Designing a minibinder against a DUF5050 domain

The surface we are looking at is a stretch of strands and adjoining loops, with exposed phenylalanines and methionines set among polar and charged side chains. It belongs to a DUF5050 domain-containing protein from Bacillota, and the binder that covered it was a helical design of 87 residues.

Here is the target: MEYGKVKNISFDKNILYIGDKNIVFEDEIFQVKIEDDKIYVLLDIKPKEKLTYDDCNNVFCYSGKGRKIWQIGVRPKGNPTVYTMINFDDKYLYANDFMGRRYYIDKNTGEIQGMMIAK

And here is the starting binder: MKEVIEILKFLYKNFFKFSKKEQFYIIWLVQREINRAMRKSPKDTAEHSQERDRLGMLWYDAVFDDAPDEEIREIIKQLIELLKEVA

Computed backbone of the complex, before any changes:
């Protein structure tokens, strides 16, 4: 499945296009991944000293009809971080941060199911 | 585009001099710069963006899993080649 400009799902800077719908984010889009009718979106967060809630939880899911399904659930307490990369397999969405952590995410709810730390 | 390629060439030689914590941070900053450079190119396609994402994931995972340095060098080399295709 392709994304970007070649299908009815594409993006430009901070705008996601799903058919005729435009979804405007406050940050530029870094990744879009498509699994069936789920559209996973990772926002590109600039390095900065003070991170907001939305900066730290910069992963979203939309339906193929353009409806917001979820924003990624909150992490356990700790220092703020930013997701830098997403991917998925048959079971989970995975979201990696810049501290060497990999989070396992429920595809339907966006809730964090677990986490691995790089050795 | 030219500046990002020079950064990648520097990292091809020097990435392994950084701590693992620094390496994850470097990957983040460089991935952002690659993305910005590719989006400015009229030659960039959905296939190029998918390859960028694939290589970024491989780079992160190689550091995460302590892959051999040569594997990471190859990933960096392929990123350089990708950027040259859309330069």
């Amino acid at each position: 499945m392709e994304y970007g400009k070649v299908k009815n799902i594409s993006f430009d800077k901070n705008i996601l296009y799903i058919g005729d719908k435009n979804i405007v984010f406050e940050d530029e889009i870094f990744q879009v991944k498509i699994e069936d009718d789920k559209i996973y979106v990772l926002l590109d967060i600039k390095p900065k000293e003070k991170l907001t809630y939305d900066d730290c939880n910069n992963v979203f899911c939309y339906s193929g009809k353009g409806r917001k399904i979820w924003q990624i659930g909150v992490r356990p307490k700790g220092n703020p971080t930013v997701y830098t990369m997403i991917n998925f397999d048959d079971k989970y969405l995975y979201a990696n941060d810049f501290m060497g952590r990999r989070y396992y995410i429920d595809k339907n709810t966006g809730e964090i199911q677990g986490m691995m730390i790089a050795k | 585009m030219k500046e990002v390629i020079e950064i990648l060439k520097f990292l091809y030689k020097n990435f392994f001099k950084f701590s693992k914590k620094e390496q994850f941070y470097i990957i983040w900053l460089v991935q952002r710069e690659i993305n910005r450079a590719m989006r400015k190119s009229p030659k960039d396609t959905a296939e190029h963006s998918q390859e960028r994402d694939r290589l970024g994931m491989l780079w992160y995972d190689a550091v995460f899993d302590d892959a051999p340095d040569e594997e990471i060098r190859e990933i960096i080399k392929q990123l350089i080649e990708l950027l040259k295709e859309v330069a």

Binder helix 2 ran from target K119 past F98 to F30 and E28, while helix 3 lay over target M85, N87 and R102. All structures and outcomes here came from computational prediction, and nothing was measured. Each variant was made from the best design so far, which I'll call the parent, and every mutation was in the binder.

1. We begin with Q50→K, Y60→A and F64→R, which together were predicted to bind far more weakly. In the parent, Y60 had rested on target M85 and N96, and F64 on target G100, R102 and M116 through A118, while Q50 only grazed target Y3. The variant could not be placed reliably. Losing both aromatic rings from helix 3 was a plausible cause, though no single mutation could be blamed.

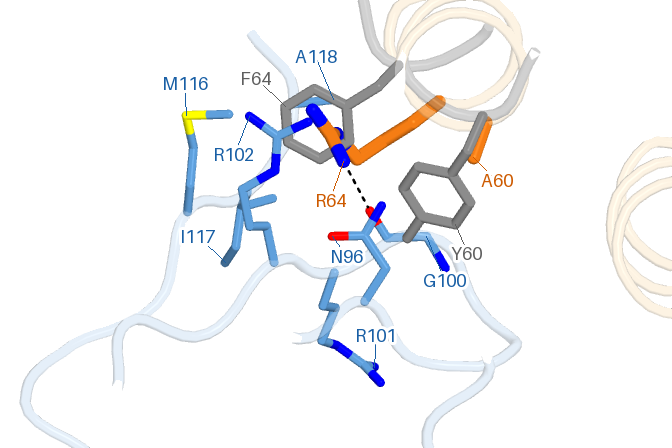
F64→R and Y60→A near target N96, R102 and M116, with old side chains in gray, new ones in orange and target residues in blue. These views use one predicted model apiece and draw its polar contacts as dashes; some don't hold up in repeat predictions, and the text doesn't count them.

2. With M57→Q, F64→M and A87→E, computed binding stayed about level, and the parent was kept. Q57 retained target N87 but gave up M85, and position 87 of the binder lay off the interface. M64 covered most of the phenylalanine's patch, missing target I117, which suggested that another hydrophobic side chain could serve there.

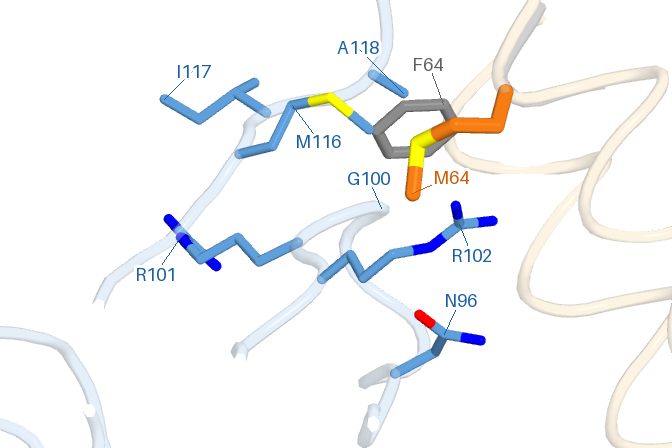
F64→M beside target G100, R102, M116, I117 and A118.

3. On helix 2, L29→A, N35→T and R39→K gave a poorer predicted binder. L29 had touched target P47, N35 had touched target F30, and R39 had formed a salt bridge with target E28 and a hydrogen bond to the I29 backbone. Lysine keeps arginine's charge but offers less reach and fewer hydrogen bonds. Without a dependable pose, I can't tell you which loss mattered.

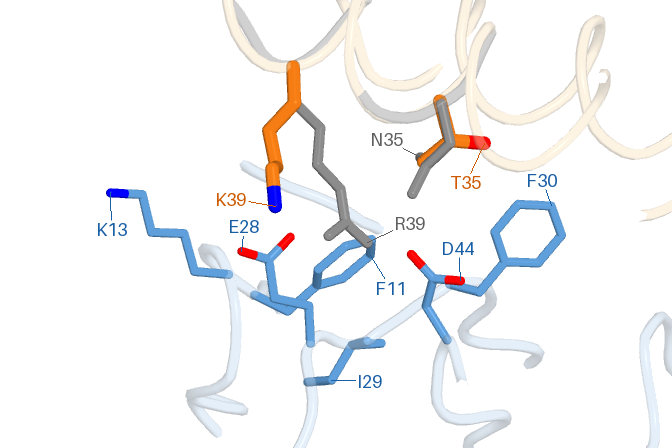
R39→K and N35→T near target F11, E28 and F30, with the variant laid onto the parent's pose.

4. The combination W28→N, N35→Y and Q50→M outperformed the parent in silico and took its place. The tryptophan had spread over target P47, V82, T84 and F98; the smaller asparagine kept T84 and F98 and hydrogen-bonded to T84. Y35 reached target F11 as well as F30, and M50 brushed target E2. Nearby, binder R32 gained a hydrogen bond to the target T84 backbone, and binder R36 paired with target D44. Any of these changes might have contributed.

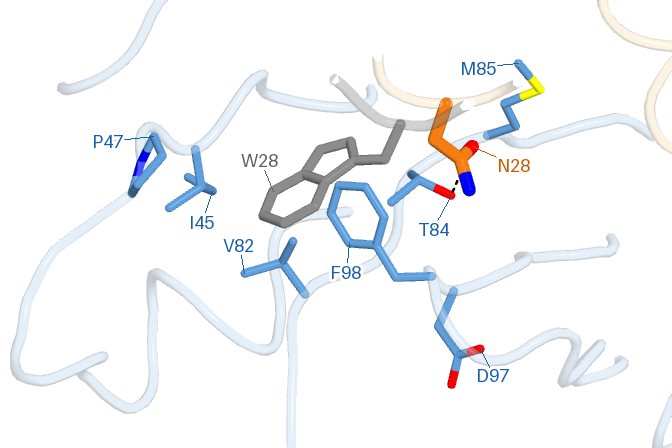
W28→N among target P47, V82, T84 and F98.

5. Next came K9→E, Y35→N and M57→N. This variant was predicted to bind far more tightly and became the parent. Position 9 made no lasting contact, and restoring N35 gave up target F11. Methionine 57 had simply leaned on target M85 and N87; asparagine kept those contacts and added hydrogen bonds to target Q31, K33 and the I86 backbone. An amide can both donate and accept hydrogen bonds, making it the likeliest contributor, although this variant alone could not establish that.

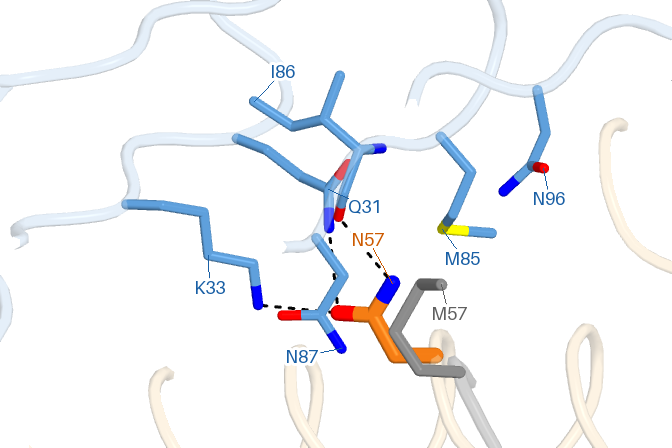
M57→N facing target Q31, K33, M85, I86 and N87.

6. A46→G had essentially no predicted effect and was not carried forward. Neither residue engaged the target steadily. Elsewhere, binder F24 picked up target F98 while binder N28 lost its hydrogen bond to target T84, a hint that this bond was dispensable.

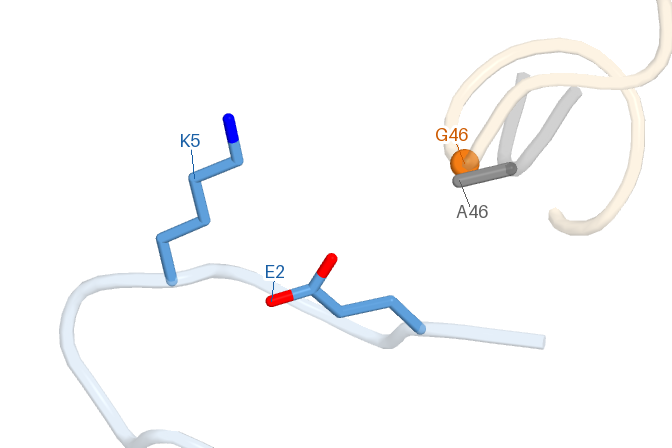
A46→G with target E2 and K5.

7. When F24→I, R32→I and F64→Y were combined, computed binding went down sharply. F24 had sat against target G100 and A118. R32 had lain across target F30 and T84, bonding to the T84 backbone and pairing with D44, polar interactions that isoleucine cannot supply. Tyrosine also added a hydroxyl at a position that had faced target M116 and I117. No trustworthy pose emerged, so each remained a suspect.

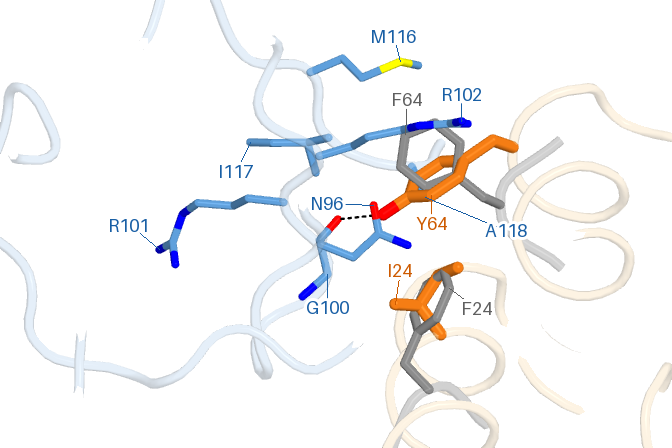
F64→Y and F24→I near target G100, R102, M116 and A118.

8. For F24→R, R52→N and D61→A, the predicted effect was strongly negative, and the binder's placement became uncertain. R52 had only skimmed target F30, but D61 had formed a salt bridge with target R102. Removing that acid, while putting a charge where F24 had made nonpolar contact, could have accounted for the drop.

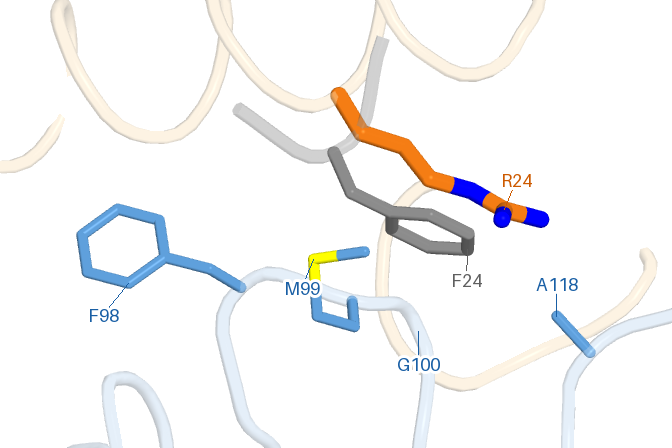
F24→R, superimposed on the parent's pose, near target F98, M99, G100 and A118.

9. The variant carrying F24→Y, R32→L and F64→D underperformed badly in silico, with no well-defined complex. Leucine could not replace the salt bridge from R32 to target D44, and aspartate offered little to cover target M116, I117 and A118. With those changes alongside it, the milder mutation at position 24 could not be judged.

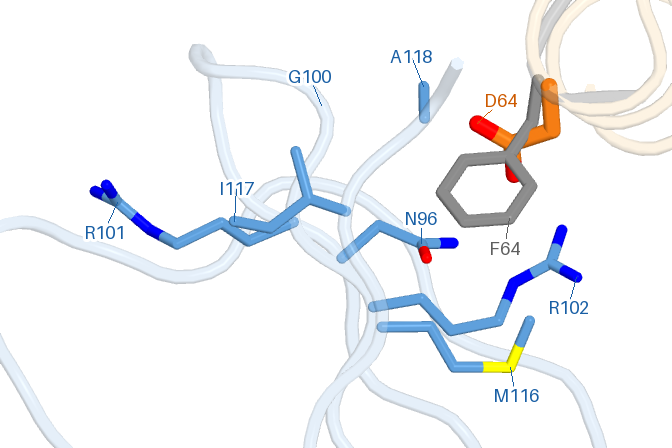
F64→D, laid onto the parent's pose, beside target R102, M116, I117 and A118.

10. K20→T, Q31→S and F64→N produced a much poorer predicted binder, again without a reliable pose. Binder K20 had made only glancing contact with target A118 and K119, as had binder Q31 with target F30 and M85. F64 had been much more closely engaged, so I suspect its replacement by a small polar group, though that mutation was not tested alone.

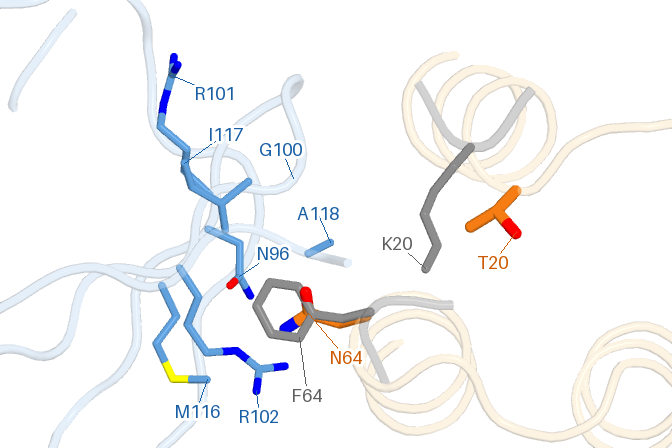
F64→N and K20→T, overlaid on the parent's pose, near target R102, M116 and A118.

11. N57→M, on its own, was predicted to bind far more weakly. Methionine still lay against target M85, I86 and N87, but the hydrogen bonds to target Q31, K33 and the I86 backbone were gone. This reversal isolated one mutation from variant 5 and supported giving asparagine much of that credit. Filling the space was apparently not enough at a site lined with polar partners.

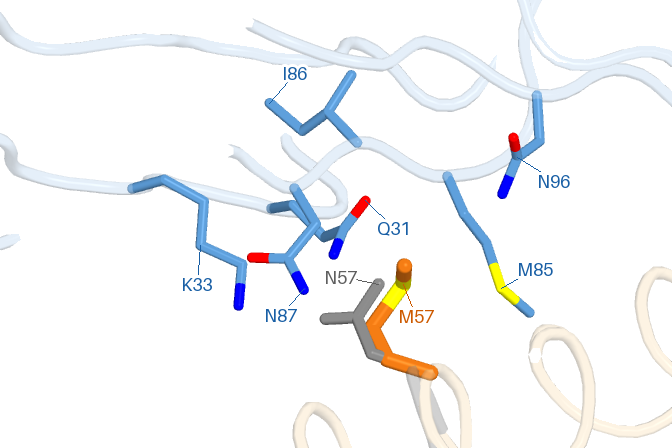
N57→M among target Q31, K33, M85, I86 and N87.

12. With S49→A, N57→Q and F64→M, computed binding fell steeply. S49 had scarcely reached target M1, and M64 again covered most of its patch. Q57 touched target N87 but made none of asparagine's hydrogen bonds. Recall that Q57 and M64 cost nothing apparent in variant 2, whose parent had no such bonds to lose. Glutamine's extra carbon probably put the amide out of register.

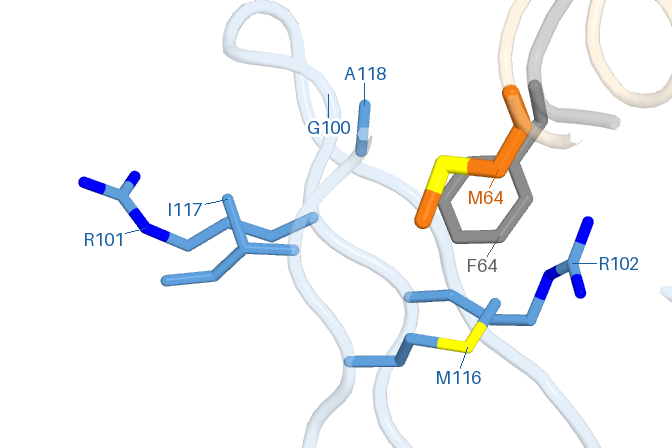
F64→M against target G100, R102, M116 and A118.

13. The single mutation Y60→V gave a better predicted binder, which became the parent. Valine kept the contacts with target M85 and N96 and dropped tyrosine's hydrogen bond to the target D97 backbone. The contacts did not explain the gain, but they showed that a compact hydrophobic residue could serve here without the ring or its hydroxyl.

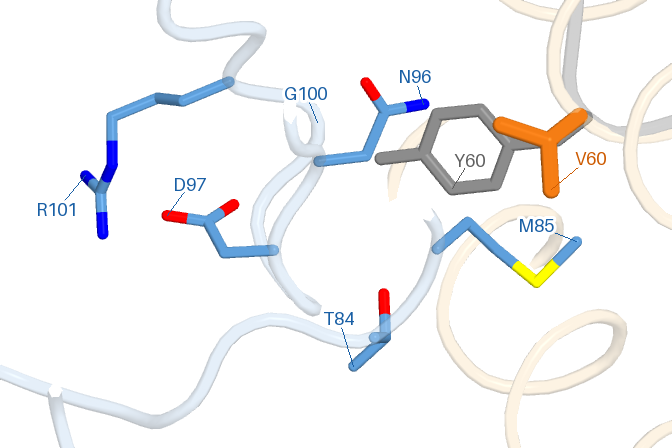
Y60→V beside target M85, N96 and D97.

14. R39→E had a negative predicted effect. The salt bridge to target E28 disappeared, and glutamate made only a faint contact with target K13. Binder N28 and R32 also lost their hydrogen bonds to target T84. Placing an acid near another acid probably disfavored this part of helix 2, consistent with variant 3, where arginine was also removed.

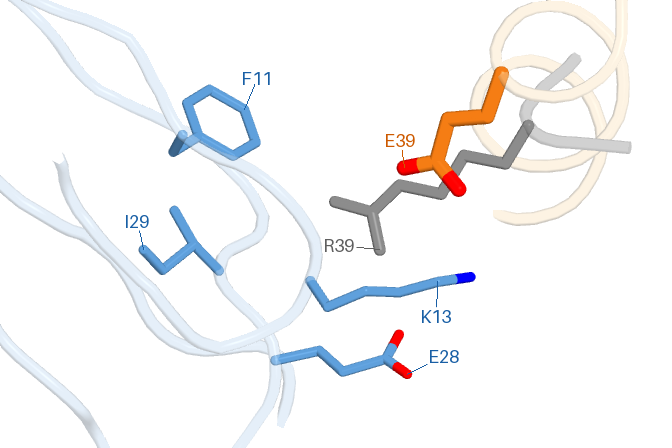
R39→E near target F11, K13, E28 and I29.

15. After Y25→F, computed binding was about unchanged, and the parent stayed. Both rings rested on target F98, so the hydroxyl seemed to add little. Binder M50 lost its contact with target Y3 at no evident cost.

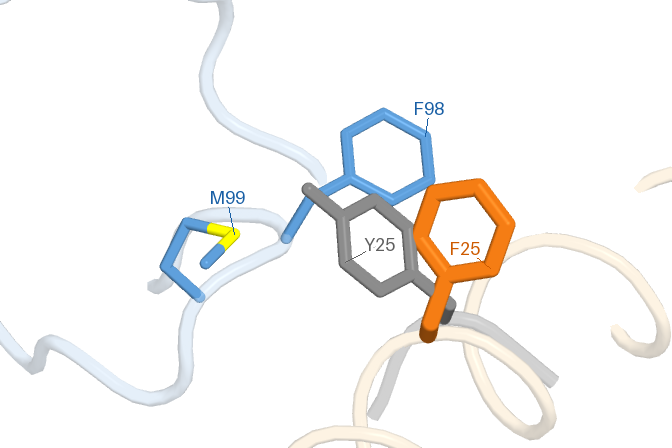
Y25→F beside target F98 and M99.

16. K17→R, N28→W and V86→L roughly matched the parent in silico and were not adopted. Positions 17 and 86 stayed clear of the target. Tryptophan regained target P47 and V82, while the hydrogen bonds from binder positions 28 and 32 to target T84 were lost. Broader packing may have offset the lost bonds, which cautioned against crediting W28→N alone for variant 4.

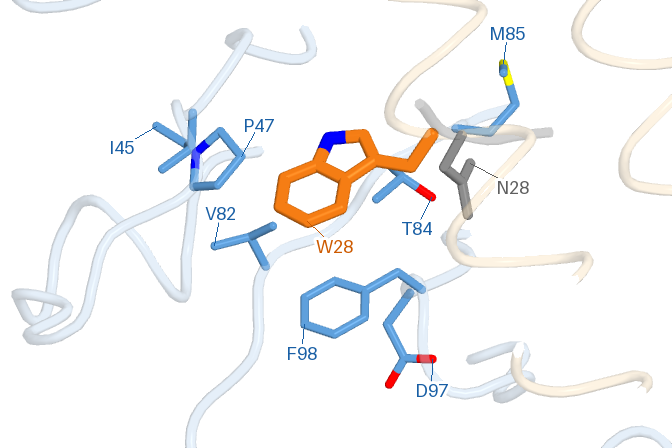
N28→W among target P47, V82, T84 and F98.

The best design overall was therefore variant 13, which carried K9→E, W28→N, Q50→M, M57→N and Y60→V. Its interface was confidently modelled, and it was predicted to bind far more tightly than the starting design.

Here is its sequence: MKEVIEILEFLYKNFFKFSKKEQFYIINLVQREINRAMRKSPKDTAEHSMERDRLGNLWVDAVFDDAPDEEIREIIKQLIELLKEVA

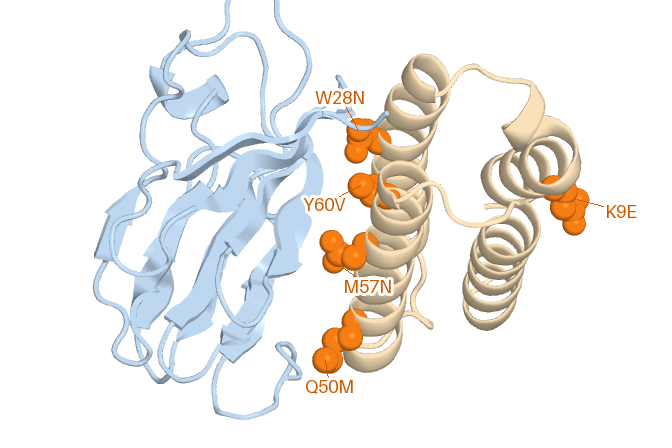
The whole final complex, with the target in pale blue, the binder in pale orange and side chains that differ from the start as orange spheres.

So what did this target want? Most clearly, the predictions favored asparagine at binder position 57, hydrogen-bonding to target Q31, K33 and the I86 backbone. They also preferred valine to tyrosine at position 60, over target M85 and N96, and arginine to glutamate at position 39, opposite target E28.

With less certainty, because the mutations came in groups, they favored keeping binder F24 against target G100 and A118, a large hydrophobic residue at position 64 against target M116 through A118, and the salt bridges from binder R32 to target D44 and from binder D61 to target R102. Position 25 accepted tyrosine or phenylalanine, and position 28 asparagine or tryptophan.

The predictions argued against methionine, and probably glutamine, at 57, and against an acid at 39. Every variant that replaced F24 or R32, or put a polar or charged group at 64, also fared far worse. The favored pattern was nonpolar cover for the target's nonpolar patches, opposite charges for its acids and bases, and a short amide reaching its polar groups from helix 3.